# Designing a minibinder against a DNA repair methyltransferase

How can a protein grip a surface that offers few side chains to hold? This site on the methylated-DNA--protein-cysteine methyltransferase of a Magnetococcales bacterium combines a helix rich in glycine and alanine with flexible positive residues and polar loops.

Target sequence: MPLLKTKSGEISYQVKAGALTRLTWGNEYAKNCEDVNVSLELKNYFAGTLKKFNSKVEPEGTIFQKKVWQALLDIPYGTLVTYKDIAKKVNSHPRAVGGAVGKNPIPIIIPCHRVVGSNGALTGFSGGNGLPTKEILIQHEQQNINKEK

Starting 92-residue minibinder: MSELEKVLDKFDKEFDEIYKKDLKGASYEELLEAYSRLFKRYKKDYPELFKKVDKDELFDFLLFSFMEFVEEFLGIGISEIDFEYFYKILFA

In silico complex, binder last:
Amino acid sequence: MPLLKTKSGEISYQVKAGALTRLTWGNEYAKNCEDVNVSLELKNYFAGTLKKFNSKVEPEGTIFQKKVWQALLDIPYGTLVTYKDIAKKVNSHPRAVGGAVGKNPIPIIIPCHRVVGSNGALTGFSGGNGLPTKEILIQHEQQNINKEK
Amino acid sequence: MSELEKVLDKFDKEFDEIYKKDLKGASYEELLEAYSRLFKRYKKDYPELFKKVDKDELFDFLLFSFMEFVEEFLGIGISEIDFEYFYKILFA
């Protein structure tokens, strides 16, 4: 089953044609076919040993949103950037970036939790329990940044 | 800073000023109406700028800007915003 219990909550994911399309907190996709490599990477991520996902993603969204999500994929594990940093990269406004980041259909793997406001504010995260879940993912990465397999 | 960024930053600041002056205690619907009215004025004042803007990008900007505002002042989260109605009232 594409369903995992994690310290951030129970998650399920959807794969179509070899690529992730959705990840959510809850069991919505639990009846789907499991992708063993995706499940292994998620388990290793929450174990603190995986720092980069090799699983392919194909999120559905607007051309603008996909441009933003592609920029998020370049944010290294355990680092934080601002909405302004992403906006400069995609030649846009920080608030438009905020809208796209908040609509990310594949959180964790597309690392929207690594984007914060200029003062460190945690805004715009809609996954799991919202901002508490964002904080769990940030702290998880910081606590494990030097951990080896 | 691009001309679009300067105009959108000015829009955000002006709405904050309107809220502080005239809209404290307003309902969600009253805030949304005022937000839409201000945005439509900006479209009139900068017609060539808004004609060229990516409509999806602009929508994400306006949605996030309004969501941050109502989250701060009303405690309303993004899941409580009717995106289809928000789009309609701003762009129709």

All structures and outcomes here come from computation, not experiment. Each trial mutates the current lead, the best design so far. Residues belong to the binder unless identified as the target's.

## Trial 1

Is affinity likely to rise or fall with isoleucine in place of Ser65 and valine in place of Ile81? Likely to fall. Ser65, on helix 4, grazes target Arg95, while loop residue Ile81 makes no lasting contact. The variant cannot be placed reliably, leaving the cause unclear.

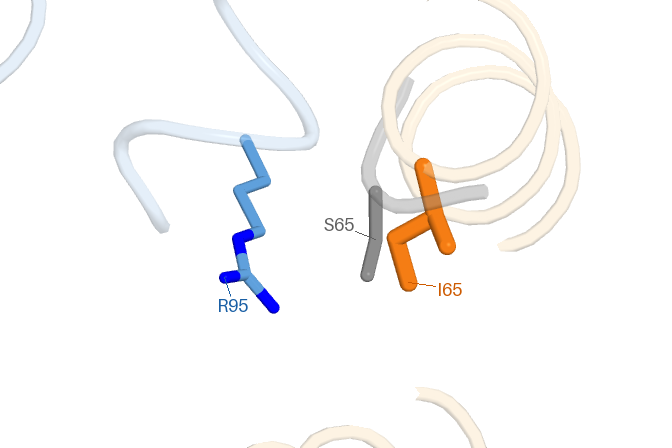
Isoleucine (orange) in place of Ser65 (gray), with target Arg95 (blue). The close-ups each come from a single predicted structure, whose polar contacts are dashed; the text goes by what most predictions agree on, which may be fewer bonds.

## Trial 2

Tighter or looser binding with methionine in place of Phe59 and histidine in place of Phe61? Looser, the prediction says. On helix 4, Phe59 only brushes target Lys103, but Phe61 rests against target His93, Arg95 and Ala96. A more polar ring may suit that patch poorly, though the variant's pose is uncertain.

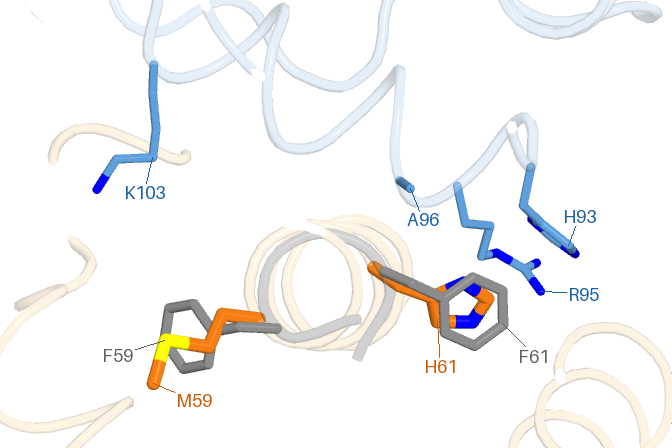
Histidine in place of Phe61 and methionine in place of Phe59, with target His93, Arg95, Ala96 and Lys103.

## Trial 3

Is binding unchanged with methionine in place of Phe61 and isoleucine in place of Ser65? No, predicted binding rises sharply, and this becomes the current lead.

Met61 keeps the ring's three target partners, and Ile65 packs against target Arg95, which serine hardly reached. That arginine also gains packing from Leu8 and a salt bridge from Asp9, both on helix 1, while Leu63 meets target Lys103. Glu5 and Asp9 release target His93, and Phe64 leaves target Gly99. Flexible methionine and nonpolar isoleucine may together fit better around the arginine's hydrocarbon stem.

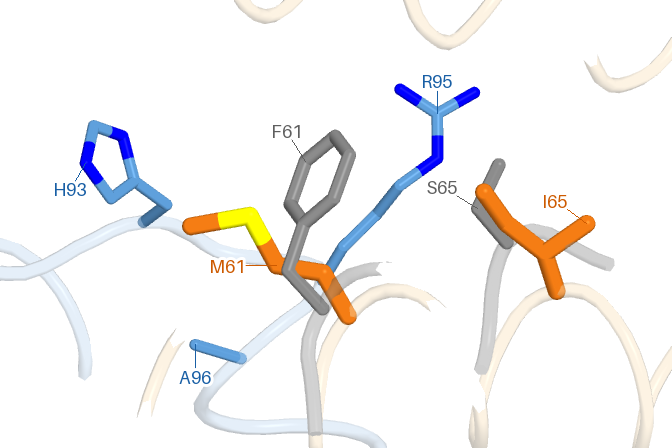
Methionine in place of Phe61 and isoleucine in place of Ser65, with target His93, Arg95 and Ala96.

## Trial 4

Suppose you order a variant with histidine in place of Asp56 and leucine in place of Glu71: should it bind better or worse? Far worse, by prediction. On helix 4, His56 still touches target Thr62, but Leu71 loses glutamate's light contact with target loop residues 123–125 and Leu131. Glu68 gains a hydrogen bond to target Gly124's backbone, apparently too little compensation for replacing two acidic side chains.

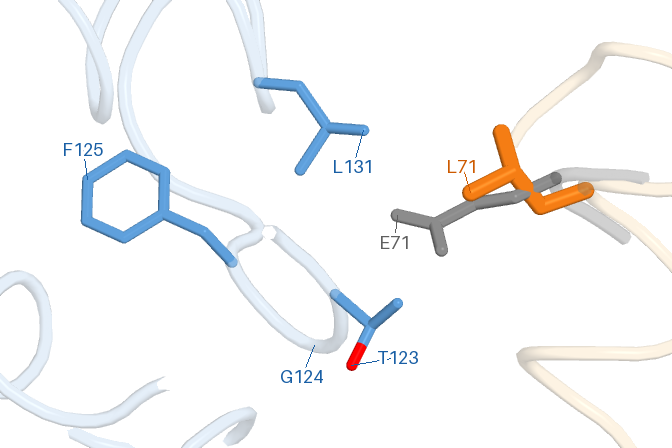
Leucine in place of Glu71, with target Thr123, Gly124, Phe125 and Leu131.

## Trial 5

Weaker or stronger with threonine in place of Leu4 and serine in place of Asp56? Weaker, as modelled. Thr4 loses leucine's packing against target His93, while Ser56 stays against target Thr62. Either the lost packing or the lost charge could be responsible.

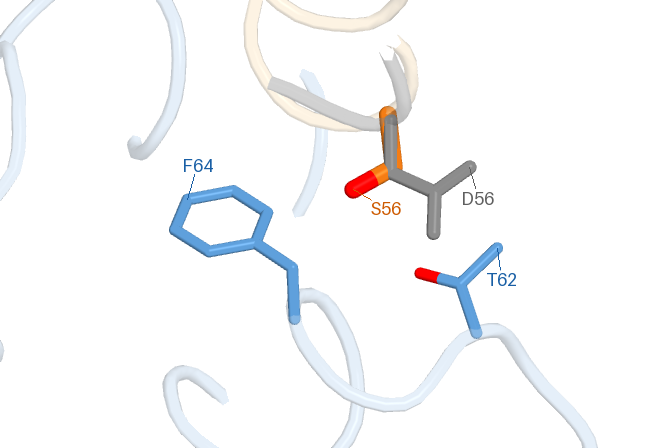
Serine in place of Asp56, with target Thr62 and Phe64.

## Trial 6

Would serine in place of Asp56 and leucine in place of Phe64 gain or lose affinity? A large loss is predicted, and no dependable pose emerges. Binder Phe64 had lain against target Arg95 and Gly98. Ser56 also featured in the previous, milder loss, so suspicion falls on removing the ring.

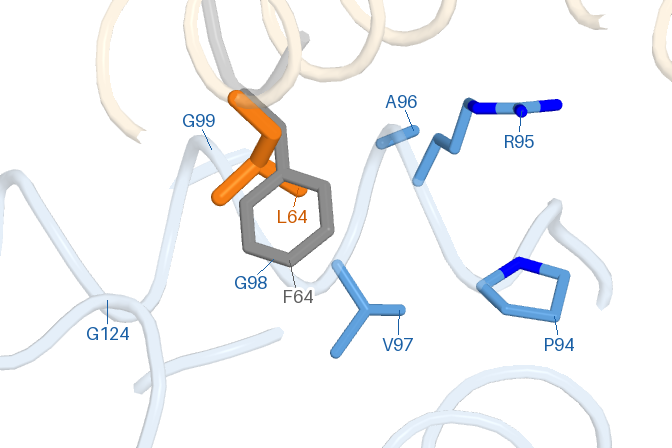
Leucine in place of binder Phe64, overlaid on the earlier design's pose, with target Arg95, Gly98 and Gly99.

## Trial 7

Tighter or looser with serine in place of Ile65 and methionine in place of Ile78? Looser, in the computation. Ser65 gives up most contact with target Arg95. Loop residue 78 keeps target Ser126 but trades target Gly124 and Phe125 for Gly102 and Lys103. Both branched side chains may have supplied useful packing.

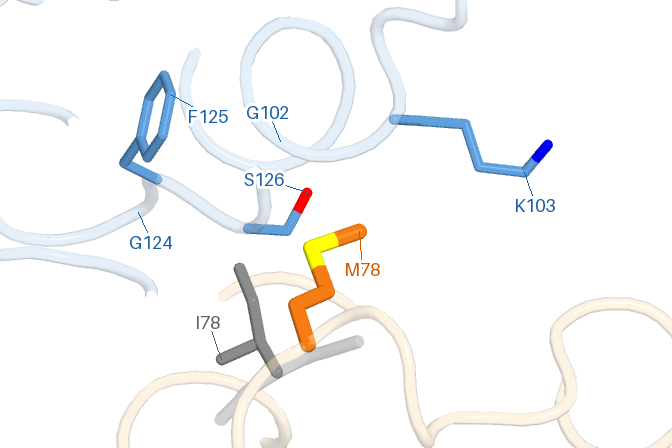
Methionine in place of Ile78, with target Gly102, Lys103 and residues 124–126.

## Trial 8

Does binding hold with asparagine in place of Asp9 and leucine in place of Phe64? No, predicted binding drops steeply, and the pose is unreliable. Neutral asparagine cannot keep the salt bridge to target Arg95. A second large loss involving Leu64 also suggests that the flat ring matters.

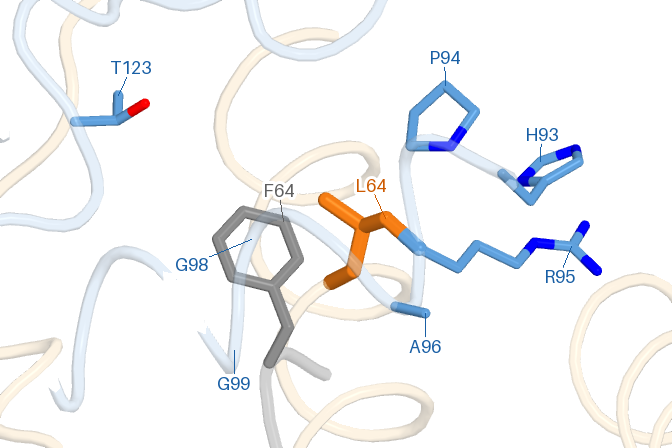
Leucine in place of binder Phe64, with target Arg95, Gly98 and Gly99.

## Trial 9

Before ordering alanine in place of Glu5 and serine in place of Met67, should you expect better or worse binding? Expect much worse. Glu5 only skims target residues 93–95, whereas Met67, on helix 4, covers target Gly102. Serine may be too short to reach, but no trustworthy pose confirms this.

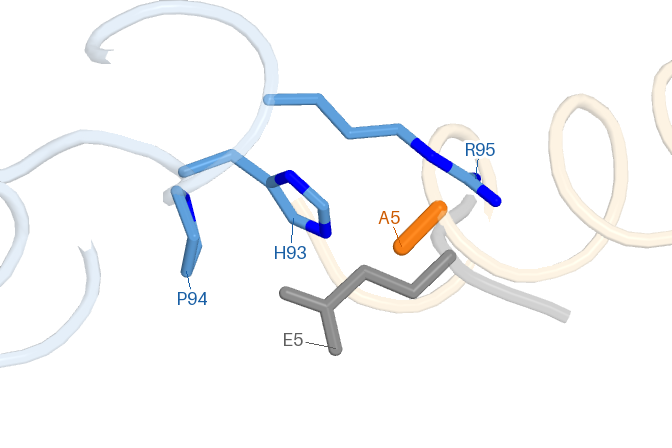
Alanine in place of Glu5, with target His93, Pro94 and Arg95.

## Trial 10

Weaker or stronger with phenylalanine in place of Met61 and glutamine in place of Met67? Much weaker, by prediction, with the placement uncertain. Both methionines had packed along the target helix. A rigid ring near target Arg95 or a polar amide over target Gly102 might spoil that fit.

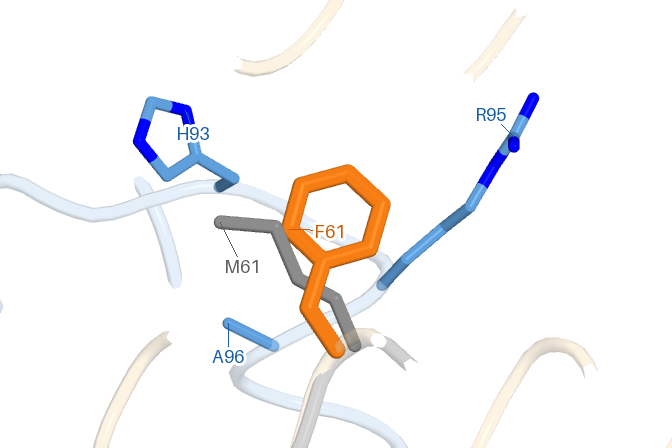
Phenylalanine in place of Met61, with target His93, Arg95 and Ala96.

## Trial 11

Is affinity gained or lost with methionine in place of Glu71 and asparagine in place of Ile78? A loss is predicted. Met71 packs against target Leu131. Asn78 hydrogen-bonds to target Phe125's backbone but loses target Gly124. The new bond may not repay the cost of stripping water from an amide.

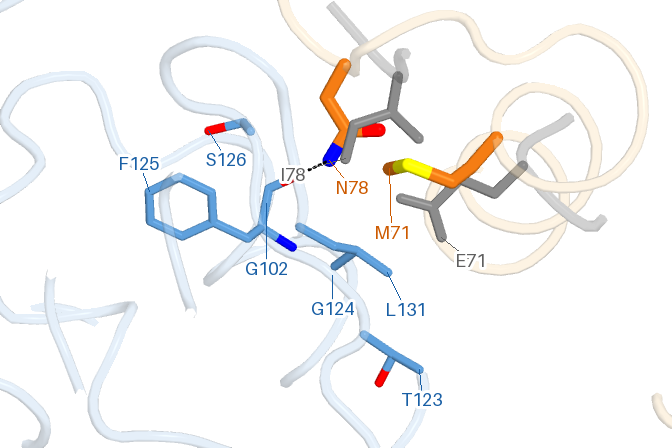
Asparagine in place of Ile78 and methionine in place of Glu71, with target residues 123–126 and Leu131.

## Trial 12

Tighter or looser with glutamate in place of Asp12 and glutamine in place of Glu71? Neither, really, as computed, so the current lead stays. Glancing contacts become a salt bridge from Glu12 to target Arg95 and a hydrogen bond from Gln71 to target Gly124's backbone, plus packing against target Leu131. These additions may merely offset lost interactions with water.

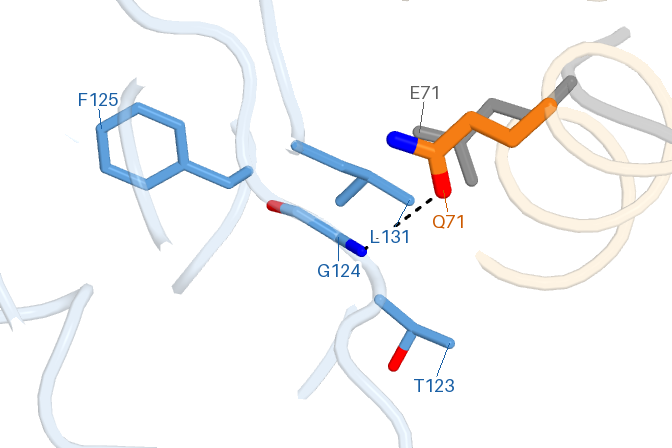
Glutamine in place of Glu71, with target Thr123, Gly124, Phe125 and Leu131.

## Trial 13

Is binding unchanged with alanine in place of Phe64 and methionine in place of Glu71? No, modelled binding falls greatly, with no credible pose. Alanine is unlikely to span target Arg95 and Gly98 as the ring did. Met71 accompanied a smaller loss earlier, making Ala64 the likelier cause.

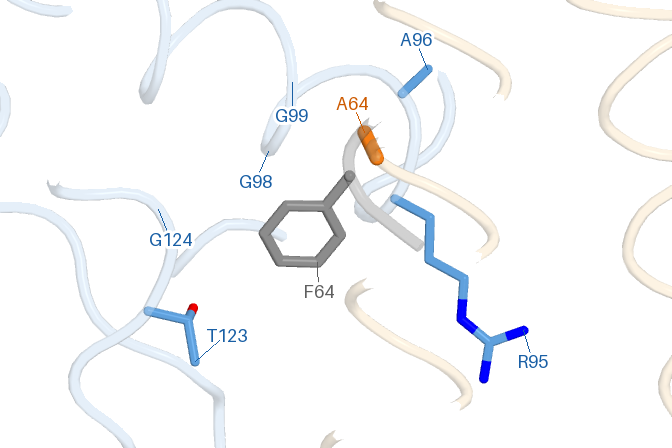
Alanine in place of binder Phe64, with target Arg95, Gly98 and Gly99.

## Trial 14

Would ordering phenylalanine in place of Met61 and tyrosine in place of Ile78 get you a better or worse binder? A far worse one is predicted. Phe61 keeps methionine's partners, while Tyr78 shifts from target Gly124 and Phe125 to Gly102 and Lys103. Despite added contacts with target His93 and Gln65, Leu8 and Ile65 lose target Arg95, and Met67 loses target Gly102. The bulkier rings may displace neighbouring packing.

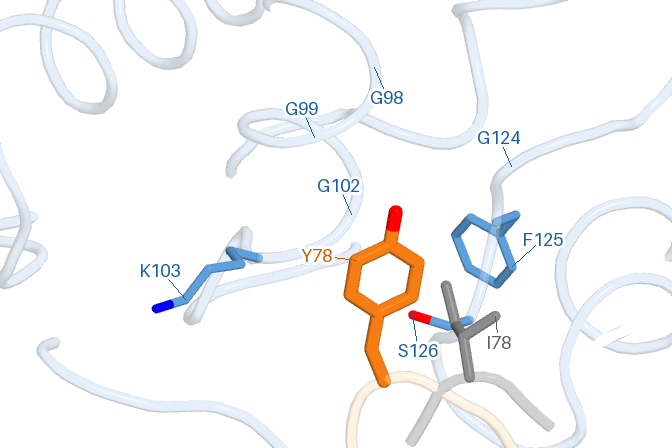
Tyrosine in place of Ile78, with target Gly102, Lys103 and residues 124–126.

## Trial 15

Weaker or stronger with proline in place of Ile78 and glutamate in place of Phe83? Far weaker, as modelled. Pro78 retains only target Ser126, and Met67 leaves target Gly102. Glu83, on helix 5, adds a salt bridge to its packing partner, target Lys103, which seemingly cannot make up for those losses.

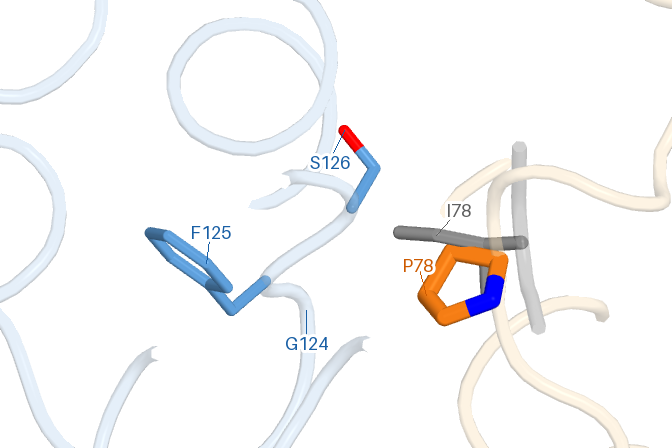
Proline in place of Ile78, with target Gly124, Phe125 and Ser126.

## Trial 16

Is affinity likely to rise or fall with glutamine in place of Asp16 and asparagine in place of Asp60? It is predicted to rise, and both mutations enter the current lead.

Asn60 keeps aspartate's packing against target Phe64, Ala96 and Gly99 and its hydrogen bond to target Gln65, adding another to target Ala100's backbone. Asp56 gains hydrogen bonds to target Thr62 and the backbone of target Phe64, and packs against the latter. Position 16 has no steady contact either way, so Asn60 is the likelier contributor: its amide can donate a hydrogen bond, which a carboxylate cannot.

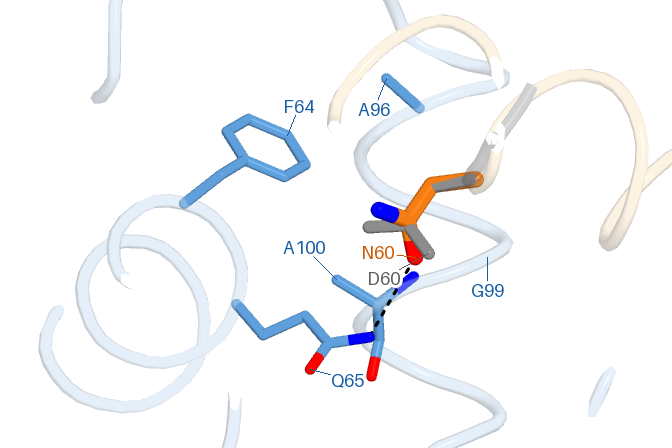
Asparagine in place of Asp60, with target Phe64, Gln65, Ala96, Gly99 and Ala100.

## Trial 17

Tighter or looser with glycine in place of Leu8 and leucine in place of Met67? Much looser, by prediction, and the pose is doubtful. Glycine removes a side chain that leaned on target Arg95 and may destabilize helix 1. Branched leucine may also fit target Gly102 less well.

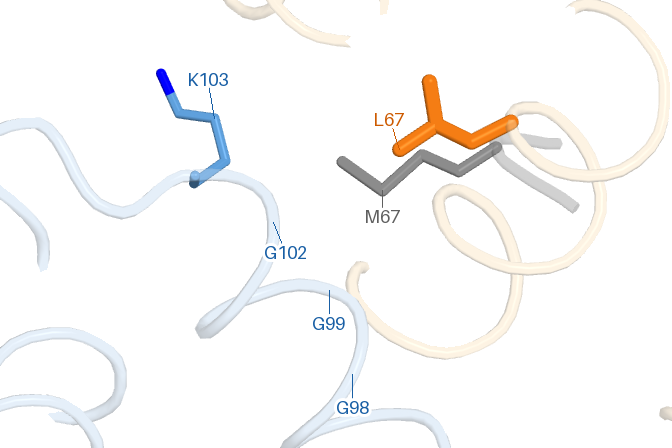
Leucine in place of Met67, overlaid on the earlier design's pose, with target Gly98, Gly99, Gly102 and Lys103.

## What the predictions favor

The best design comes from trial 16, carries Gln16, Asn60, Met61 and Ile65, and is predicted to bind far better than the start, with a confidently modelled interface.

Final sequence: MSELEKVLDKFDKEFQEIYKKDLKGASYEELLEAYSRLFKRYKKDYPELFKKVDKDELFNMLLFIFMEFVEEFLGIGISEIDFEYFYKILFA

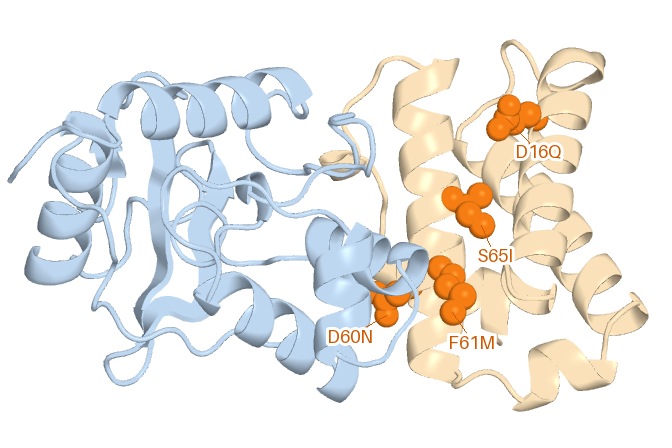
The final complex, with the target pale blue, the binder pale orange and mutated side chains as orange spheres.

Helix 4 carries most of the interface. Because mutations came in pairs, individual preferences remain inferences. The predictions favor flexible Met61 and nonpolar Leu8 and Ile65 around target Arg95, with Asp9 pairing its charge. Along the target's glycine-rich helix, they favor aromatic Phe64 and long, unbranched Met67, with Leu63 and Phe83 against target Lys103.

Near target Thr62 and Gln65, they favor hydrogen bonding through Asp56 and Asn60. At target loop residues 124–126, they favor Ile78 for packing and appear to accept glutamate or glutamine at position 71.

They argue against shrinking binder Phe64, restoring a ring at position 61, replacing Met67 or Ile78, and sacrificing nonpolar packing for an extra polar bond.